A binder for the DUF1801 domain-containing protein from Rhodobacterales faces a chemically mixed site. Aromatic rings on strands lie among flexible, positively charged side chains and polar loops, so covering the rings risks burying polar groups without partners.

Target sequence: MAKTTQKTNATQPTNATQPTQADPRAFCNSVTHPGRREDALRLLDLFSKTTGYAPTMWAPSIIGFGRYHYTYASGREGDHLATGFSPRKANMVVYIMPGYTDFSHILARLGPHKLGKSCLYLGRLSKIDEAVLAELIRAGLEDLATRWAIHPQ

Starting minibinder: MKEVRNMTFDELEALVNRLIKEGKAKEALEILEEYMEYHPDNAEARAMAQILEPYLEEEEEKEKR

Backbone model:
């Protein structure tokens, strides 16, 4: 039983994600804004090629590639996507883990972006260097792997 | 309040979830980000922030338009 269809928390952000059975390509095709849809489909291919992982939907709108399982001495544990993106209304969200490593030397070459404390935000992909984005994705995975084992799915 | 630095993750999670349920998602993210400054290797806290941050960024962009 991977996920309930009950919408008890549909309007509230949650503190966790879990993979779903939804089709990532179908989700990308459902994006109504033409530019965002085009860019989502390009990222689907870019992330797949760069990571070698198949895409998996992480509810509600996150497309993830790989998974890592974290454990602590306290006994707490959990799963999260290793990297991915989310086509949102205002921007394209990119998830690079772990987000506290200094990737400024790569980000300086990427093109226009906004760096949050936990997420990277892009506008149109036509304004950035996709090869540099692939470099960032690989660097993030490489760094994450020094901390947690990464699984394809 | 108890200093964020000294919270266990269980305490932090309970507070963040309570604030989200109260419609105070911005406060929840701020507390979570402060926790992350003191606990940068906590993957759970980062996962929570990655879910919450874009939601609040989207609300901010909507207000600019």
């Amino acid at each position: 039983m991977a996920k309930t269809t009950q919408k008890t928390n549909a309007t509230q952000p949650t503190n966790a994600t879990q993979p779903t059975q939804a089709d990532p390509r179908a989700f990308c095709n459902s994006v109504t804004h033409p530019g965002r849809r085009e860019d989502a489909l390009r990222l689907l291919d870019l992330f797949s090629k760069t990571t070698g992982y198949a895409p998996t939907m992480w509810a509600p709108s996150i497309i993830g590639f790989g998974r890592y399982h974290y454990t602590y001495a306290s006994g707490r544990e959990g799963d999260h996507l290793a990297t991915g993106f989310s086509p949102r209304k205002a921007n394209m969200v990119v998830y690079i883990m772990p987000g506290y490593t200094d990737f400024s030397h790569i980000l300086a070459r990427l093109g226009p972006h906004k760096l949050g404390k936990s997420c990277l935000y892009l506008g149109r992909l036509s304004k950035i260097d996709e090869a540099v984005l692939a470099e960032l994705i690989r660097a993030g995975l490489e760094d994450l792997a020094t901390r947690w084992a990464i699984h394809p799915q | 309040m108890k200093e964020v630095r000294n919270m266990t993750f269980d305490e932090l999670e309970a507070l963040v979830n309570r604030l989200i349920k109260e419609g105070k998602a911005k406060e929840a993210l701020e507390i979570l980000e402060e926790y992350m400054e003191y606990h940068p290797d906590n993957a759970e806290a980062r996962a929570m922030a990655q879910i919450l941050e874009p939601y609040l960024e989207e609300e901010e962009e909507k207000e600019k338009r």

All structures and binding outcomes here are computed, and none has been tested by experiment. The binder meets the target mainly through helix 3, which holds every edited position from 43 onward. Each variant is compared with the working design, the best so far, which is initially the starting sequence. Edits are always to the binder, and target residues are identified as such.

## Variant 1

A49 grazes target S118, Q50 hydrogen-bonds to target H80, and E58 pairs with target R88. Do A49H, Q50V and E58D make a better, worse or equivalent binder?

A worse one, by prediction. H49 gains a hydrogen bond to target S118, but V50 only packs, D58 has no steady partner and the binder shifts. The lost polar contacts may outweigh the gain here.

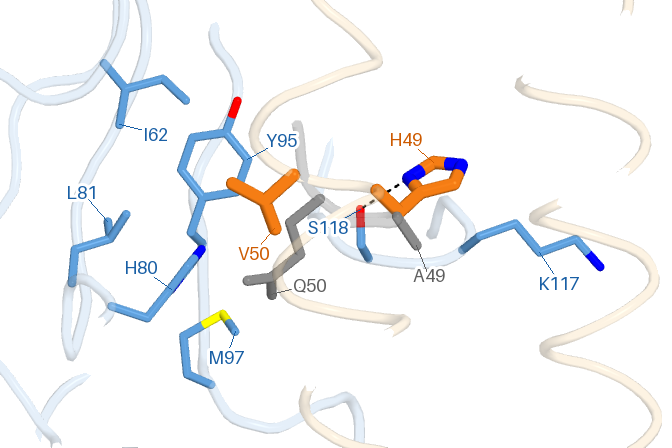
Q50V and A49H near target H80, Y95 and S118, with old side chains gray, new ones orange and target residues blue. Here and below, any dashes link polar atoms that lie close in one sampled model; a bond that most other predictions lack is treated as absent in the text.

## Variant 2

A49 grazes target S118, E57 pairs with target K114, and K64 has no steady contact. Do A49H, E57L and K64Q strengthen the binder's hold?

Yes, predicted binding strengthens, and this becomes the working design. H49 packs against target K117 and hydrogen-bonds to S118, while L57 and Q64 touch little or nothing. Histidine's reach is a plausible cause, though it also appears in the weaker first variant.

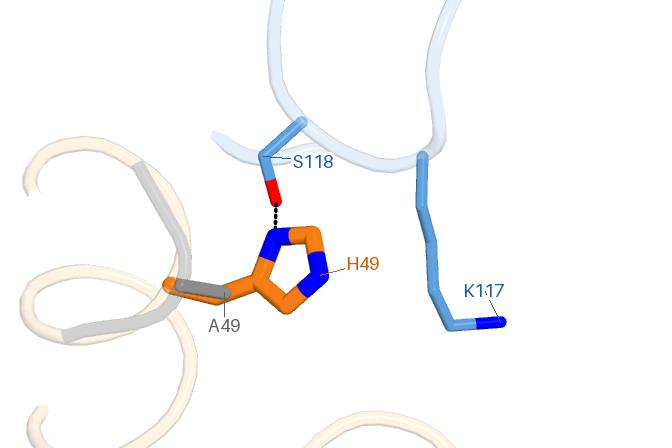
A49H beside target K117 and S118.

## Variant 3

A43 nestles against target Y70 and W148, I51 against target I62 and H80, and P54 against target V93 and Y121. Do A43E, I51S and P54N leave affinity intact?

No, predicted affinity drops sharply. The binder shifts, S51 and N54 find hydrogen bonds, and E43 loses alanine's backbone bond to target Y72. Glutamate may be too large and charged for that aromatic niche.

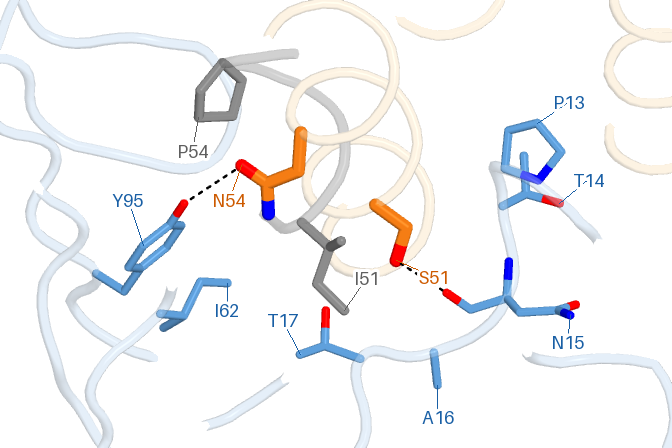
I51S and P54N with target P13 through T17, I62 and Y95.

## Variant 4

D41, in the loop before helix 3, brushes target Y72 and Y100. Q50 hydrogen-bonds to target H80, and E53 to target Y121 and the backbone of K117 and C119. Is binding lower or higher after D41K, Q50V and E53L?

Much lower, as modelled. The binder shifts, V50 packs without bonding, and K41 and L53 make only glancing contact. Leucine cannot replace glutamate's hydrogen bonds, a likely cost.

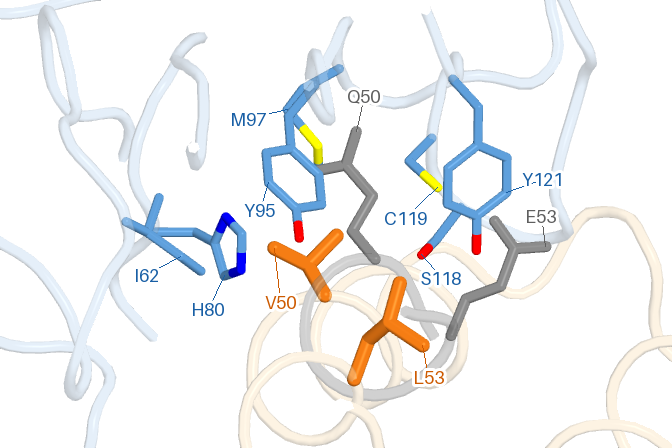
Q50V and E53L near target H80, Y95, C119 and Y121.

## Variant 5

D10 in helix 1 pairs with target R76, A47 rests on target H80, and P54 on target V93 and Y121. How do D10W, A47N and P54F compare: better, worse or equivalent?

Worse, in the prediction. W10 meets target S74, N47 target Y68 and Y72, and F54 target I62 and H80. The larger side chains probably displace the binder, and both binder D10 and E44 lose their salt bridges to target R76.

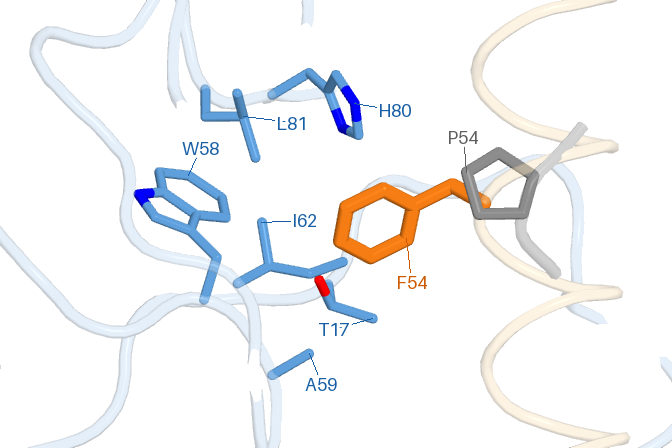
P54F near target I62, H80 and L81, with the old binder laid onto the new pose.

## Variant 6

Q50 hydrogen-bonds to target H80, Y55 lies along target T11 to P13, and L57 grazes target Y121. Do Q50M, Y55H and L57F tighten the grip?

No, computed binding gets far weaker. M50 packs against target Y95 and M97, H55 turns to target R88, and F57 finds no steady partner. Lost packing on the target's N-terminal loop may contribute.

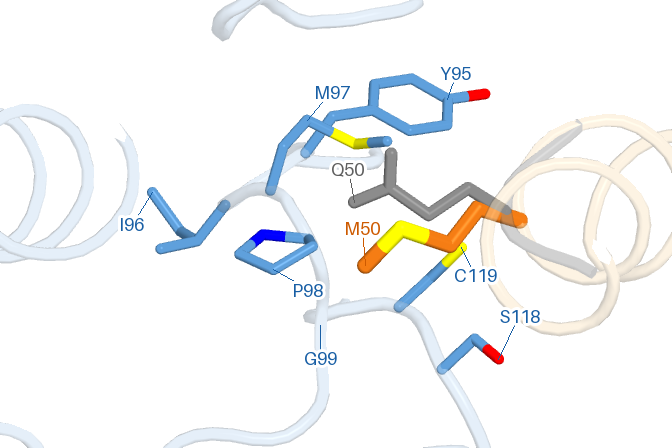
Q50M near target Y95, M97, S118 and C119.

## Variant 7

A43 sits against target Y70 and W148, while Q50 and E53 hydrogen-bond to target H80 and Y121 respectively. Does affinity survive A43E, Q50V and E53L?

No, it is predicted to fall. In a shifted pose, E43 has no steady contact, V50 moves to target M97 and P98, and L53 only packs. Salt bridges to target R76 also vanish, suggesting that several anchors are disturbed together.

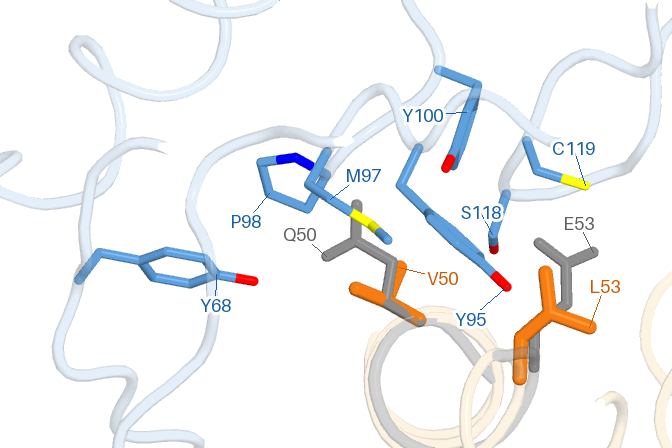
Q50V and E53L near target Y95, M97 and C119, with the old binder laid onto the new pose.

## Variant 8

R46 hydrogen-bonds to the backbone of target P98, E53 bonds to target Y121 and nearby backbone, and E58 pairs with target R88. Do R46Y, E53L and E58M lower or raise binding?

They lower predicted binding greatly. No reliable pose emerges, so new contacts are unknown. Removing three charged contacts at once may leave too little to orient the helix.

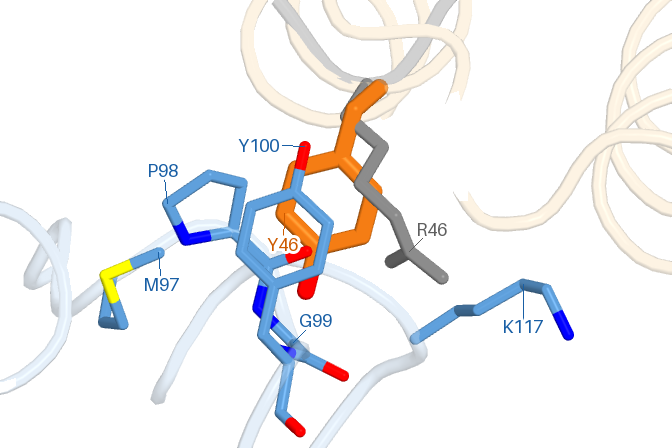
R46Y near target P98, G99 and Y100, with the variant laid onto the earlier design's pose.

## Variant 9

R46 lies on target P98 and Y100, A47 on target H80, and Y55 on target P13. Is the binder better, worse or equivalent with R46K, A47Y and Y55F?

It is predicted to be worse. It docks differently, with K46 on target G99, Y47 on target Y100 and L144, and F55 on target I62. Tyrosine probably cannot fit the space alanine occupied.

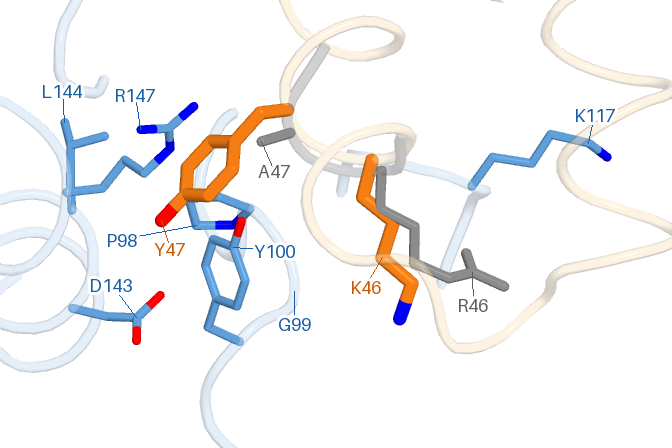
A47Y and R46K near target G99, Y100 and L144, with the old binder laid onto the new pose.

## Variant 10

A43 and E44 both touch target Y70, E44 also pairs with target R76, and Q50 bonds to target H80. Do A43E, E44D and Q50V strengthen binding?

No, predicted binding is far weaker, and the binder cannot be placed with confidence. Enlarging one residue and shortening its neighbor may spoil the fit at the start of helix 3.

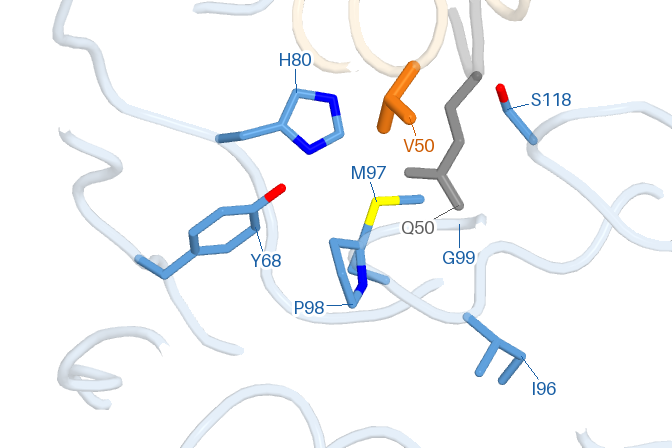
Q50V with target H80, M97 and S118.

## Variant 11

I20 in helix 1 touches target Q12, E53 bonds to target Y121, and P54 packs against target R88 and V93. Is affinity preserved after I20F, E53K and P54R?

No, computed affinity falls steeply, and no convincing pose remains. Two new positive charges near target R88 and K117 could be repelled, and lysine cannot accept hydrogen bonds as glutamate does.

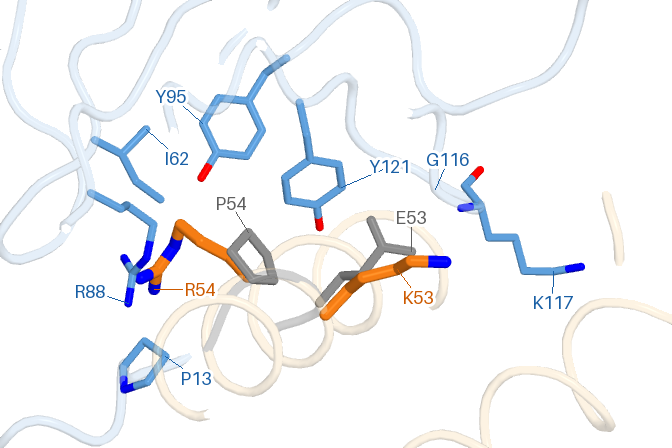
P54R and E53K near target R88, K117 and Y121, with the variant laid onto the earlier design's pose.

## Variant 12

E33 in helix 2 touches target K117, while E44 and E58 pair with target R76 and R88 respectively. Is binding lower or higher with E33Y, E44D and E58K?

Far lower, by prediction. Y33 keeps its contact, but the binder shifts, D44 bonds to the backbone of target A73, and K58 has no steady partner. Losing salt bridges to both arginines is a likely cause.

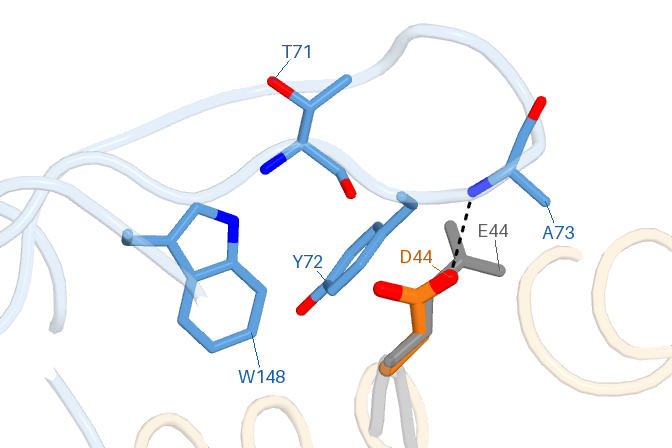
E44D near target Y72 and A73, with the old binder laid onto the new pose.

## Variant 13

M36 in helix 2 grazes target S118, E44 pairs with target R76, and Q50 bonds to target H80. Do M36F, E44L and Q50I give a better, worse or equivalent binder?

A much worse one, as computed. F36 packs on target Y100, L44 on target Y70 and Y72, and I50 on target Y95. Greasy contact apparently does not repay the loss of glutamate's salt bridge and backbone bond.

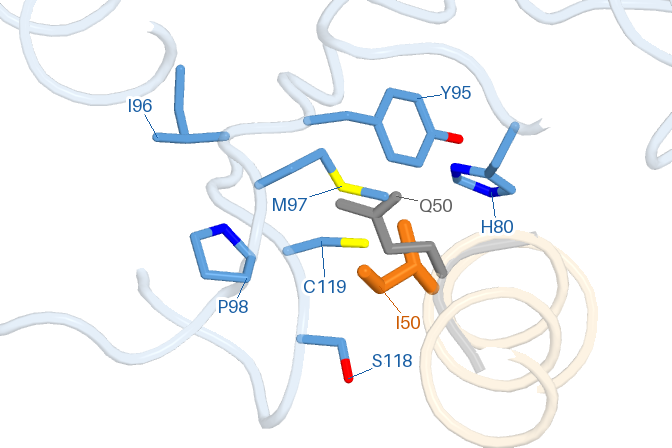
Q50I near target Y95, M97 and S118.

## Variant 14

E37 in helix 2 brushes target K117, Q50 bonds to target H80, and P54 packs against target R88 and V93. Do E37D, Q50V and P54N strengthen the hold?

Yes, modelled binding strengthens, and this becomes the working design. In a shifted pose, D37 pairs with target K117, V50 packs on target H80 and Y95, and N54 hydrogen-bonds to target R88 and the P60 backbone. Q50V and P54N each appear in earlier losers, so their value probably depends on the accompanying edits.

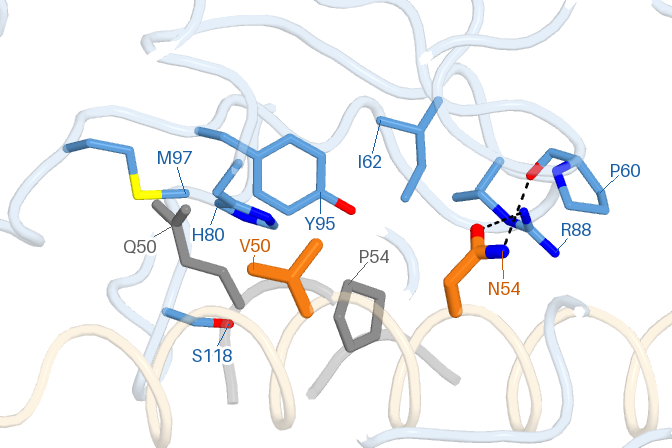
Q50V and P54N near target P60, H80, R88 and Y95.

## Variant 15

A43 touches target Y70 and bonds to Y72, V50 rests on target H80 and Y95, and E58 pairs with target R88. Do A43V, V50W and E58Y leave affinity intact?

No, expected affinity drops greatly. W50 spreads from target H80 to S118, but V43 moves to target Y68 and Y58 to target P60. Tryptophan's broad contact seemingly cannot offset the lost backbone bond and salt bridge.

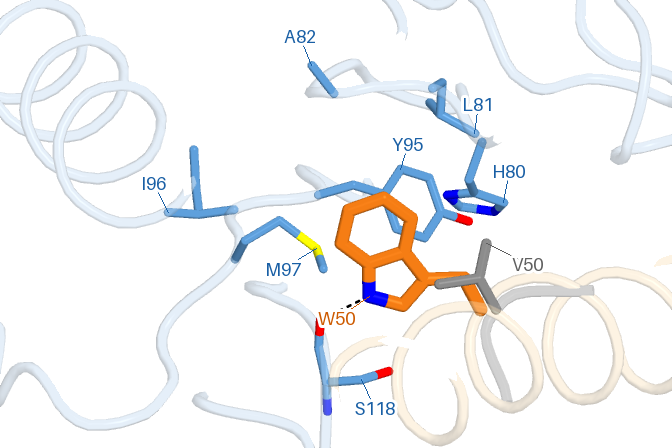
V50W among target H80, L81, Y95, M97 and S118.

## Variant 16

Loop residue D41 grazes target Y72, V50 packs on target H80 and Y95, and L57 on target R88. Does binding end up lower or higher after D41V, V50H and L57E?

Lower, in the prediction. V41 touches target Y100, H50 hydrogen-bonds to target H80, and E57 rests on target R88. Binder E53 replaces E58 in pairing with that arginine. These contacts do not clearly explain the decline.

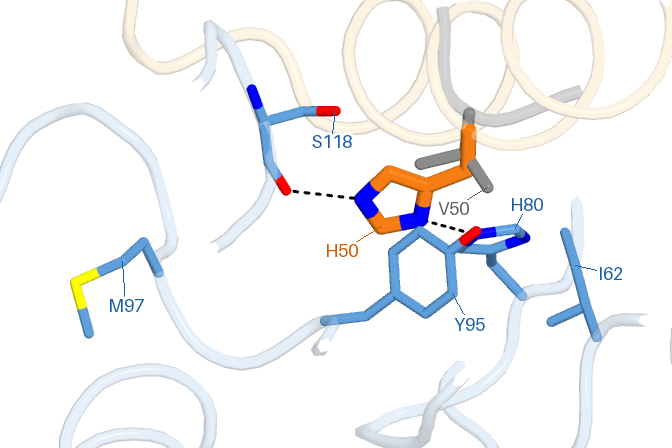
V50H near target H80, Y95 and S118.

## Variant 17

In helix 1, F9 packs on target R76 and I20 on target P13, while E61 in helix 3 pairs with target R88. Are F9S, I20M and E61R better, worse or equivalent for binding?

Worse, as modelled. The binder shifts, S9 and M20 only skim the target, and R61 has no steady contact. Reversing a charge beside target R88 and K89 probably adds to the cost of lost packing.

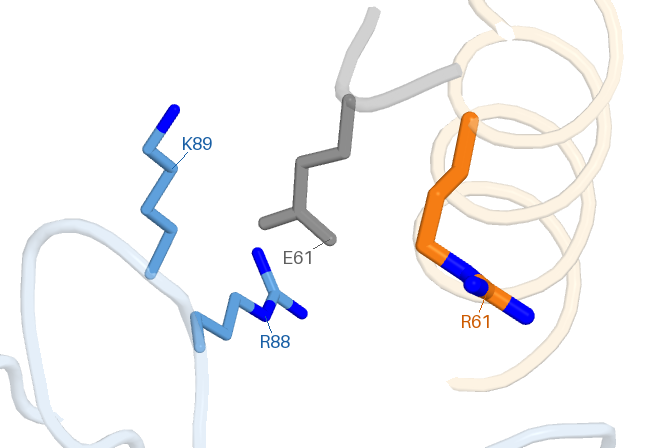
E61R with target R88 and K89.

## Variant 18

M36 in helix 2 touches target K117, I51 touches target A16, and E58 pairs with target R88. Do M36I, I51S and E58D strengthen binding?

Yes, predicted binding strengthens, and this becomes the working design. I36 and D58 keep their partners, S51 hydrogen-bonds to target T17, and binder L52 gains a backbone bond to target P13. Serine may let that loop settle closer in this pose, although I51S and E58D each accompany a loss earlier.

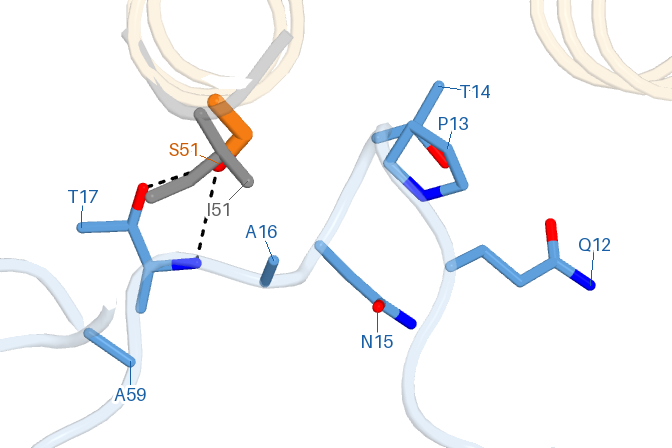
I51S beside the target loop from Q12 to T17.

## Variant 19

E44 packs on target Y70 and pairs with R76, V50 rests on target H80 and Y95, and Q64 hydrogen-bonds to target K89. Does affinity hold after E44D, V50Q and Q64K?

No, predicted affinity falls sharply. D44 keeps the salt bridge but leaves target Y70, Q50 regains its bond to target H80, and K64 only brushes target K89. Every variant with E44D fares badly, suggesting that glutamate's length matters as well as its charge.

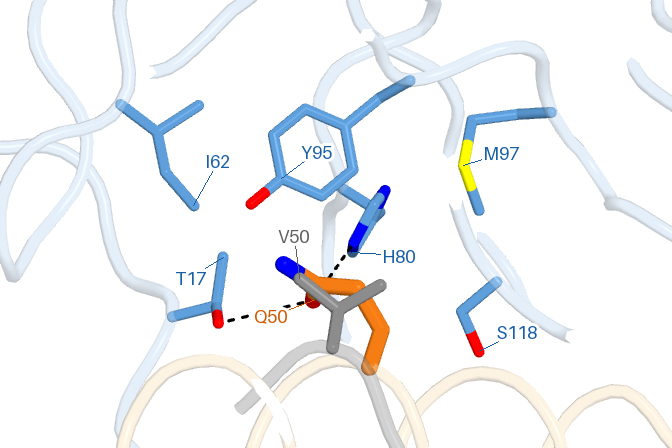
V50Q near target H80, Y95 and S118.

## What this target wants

The best design is variant 18, which also carries the edits of variants 2 and 14. It is predicted to bind far better than the start, with a confidently modelled interface.

Final sequence: MKEVRNMTFDELEALVNRLIKEGKAKEALEILEEYIDYHPDNAEARAMHVSLENYLLDEEEKEQR

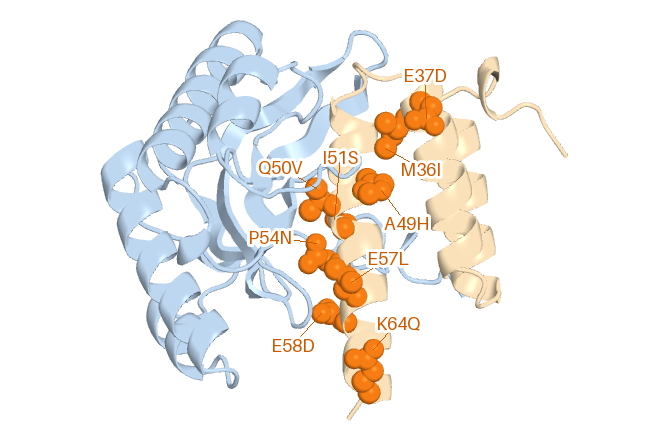
The final complex, with the target pale blue, the binder pale orange and side chains that differ from the start as orange spheres.

Because edits always come in groups, each position's role is an inference. The predictions favor acidic side chains facing the target's positive ones: binder D10, E13 and E44 at R76, D37 at K117, and D58 and E61 at R88. They also favor keeping binder E53 and R46 as hydrogen-bond partners, and small alanines at 43 and 47 against the target's aromatic rings.

In the final pose, compact binder V50 covers target H80 and Y95, while binder H49, S51 and N54 supply hydrogen bonds around it, and Y55 rests on target P13. These choices appear to work as a set. The predictions disfavor bulk at 43, 47 and 54, a shorter or nonpolar residue at 44, leucine or lysine at 53, and new positive charge near target R88.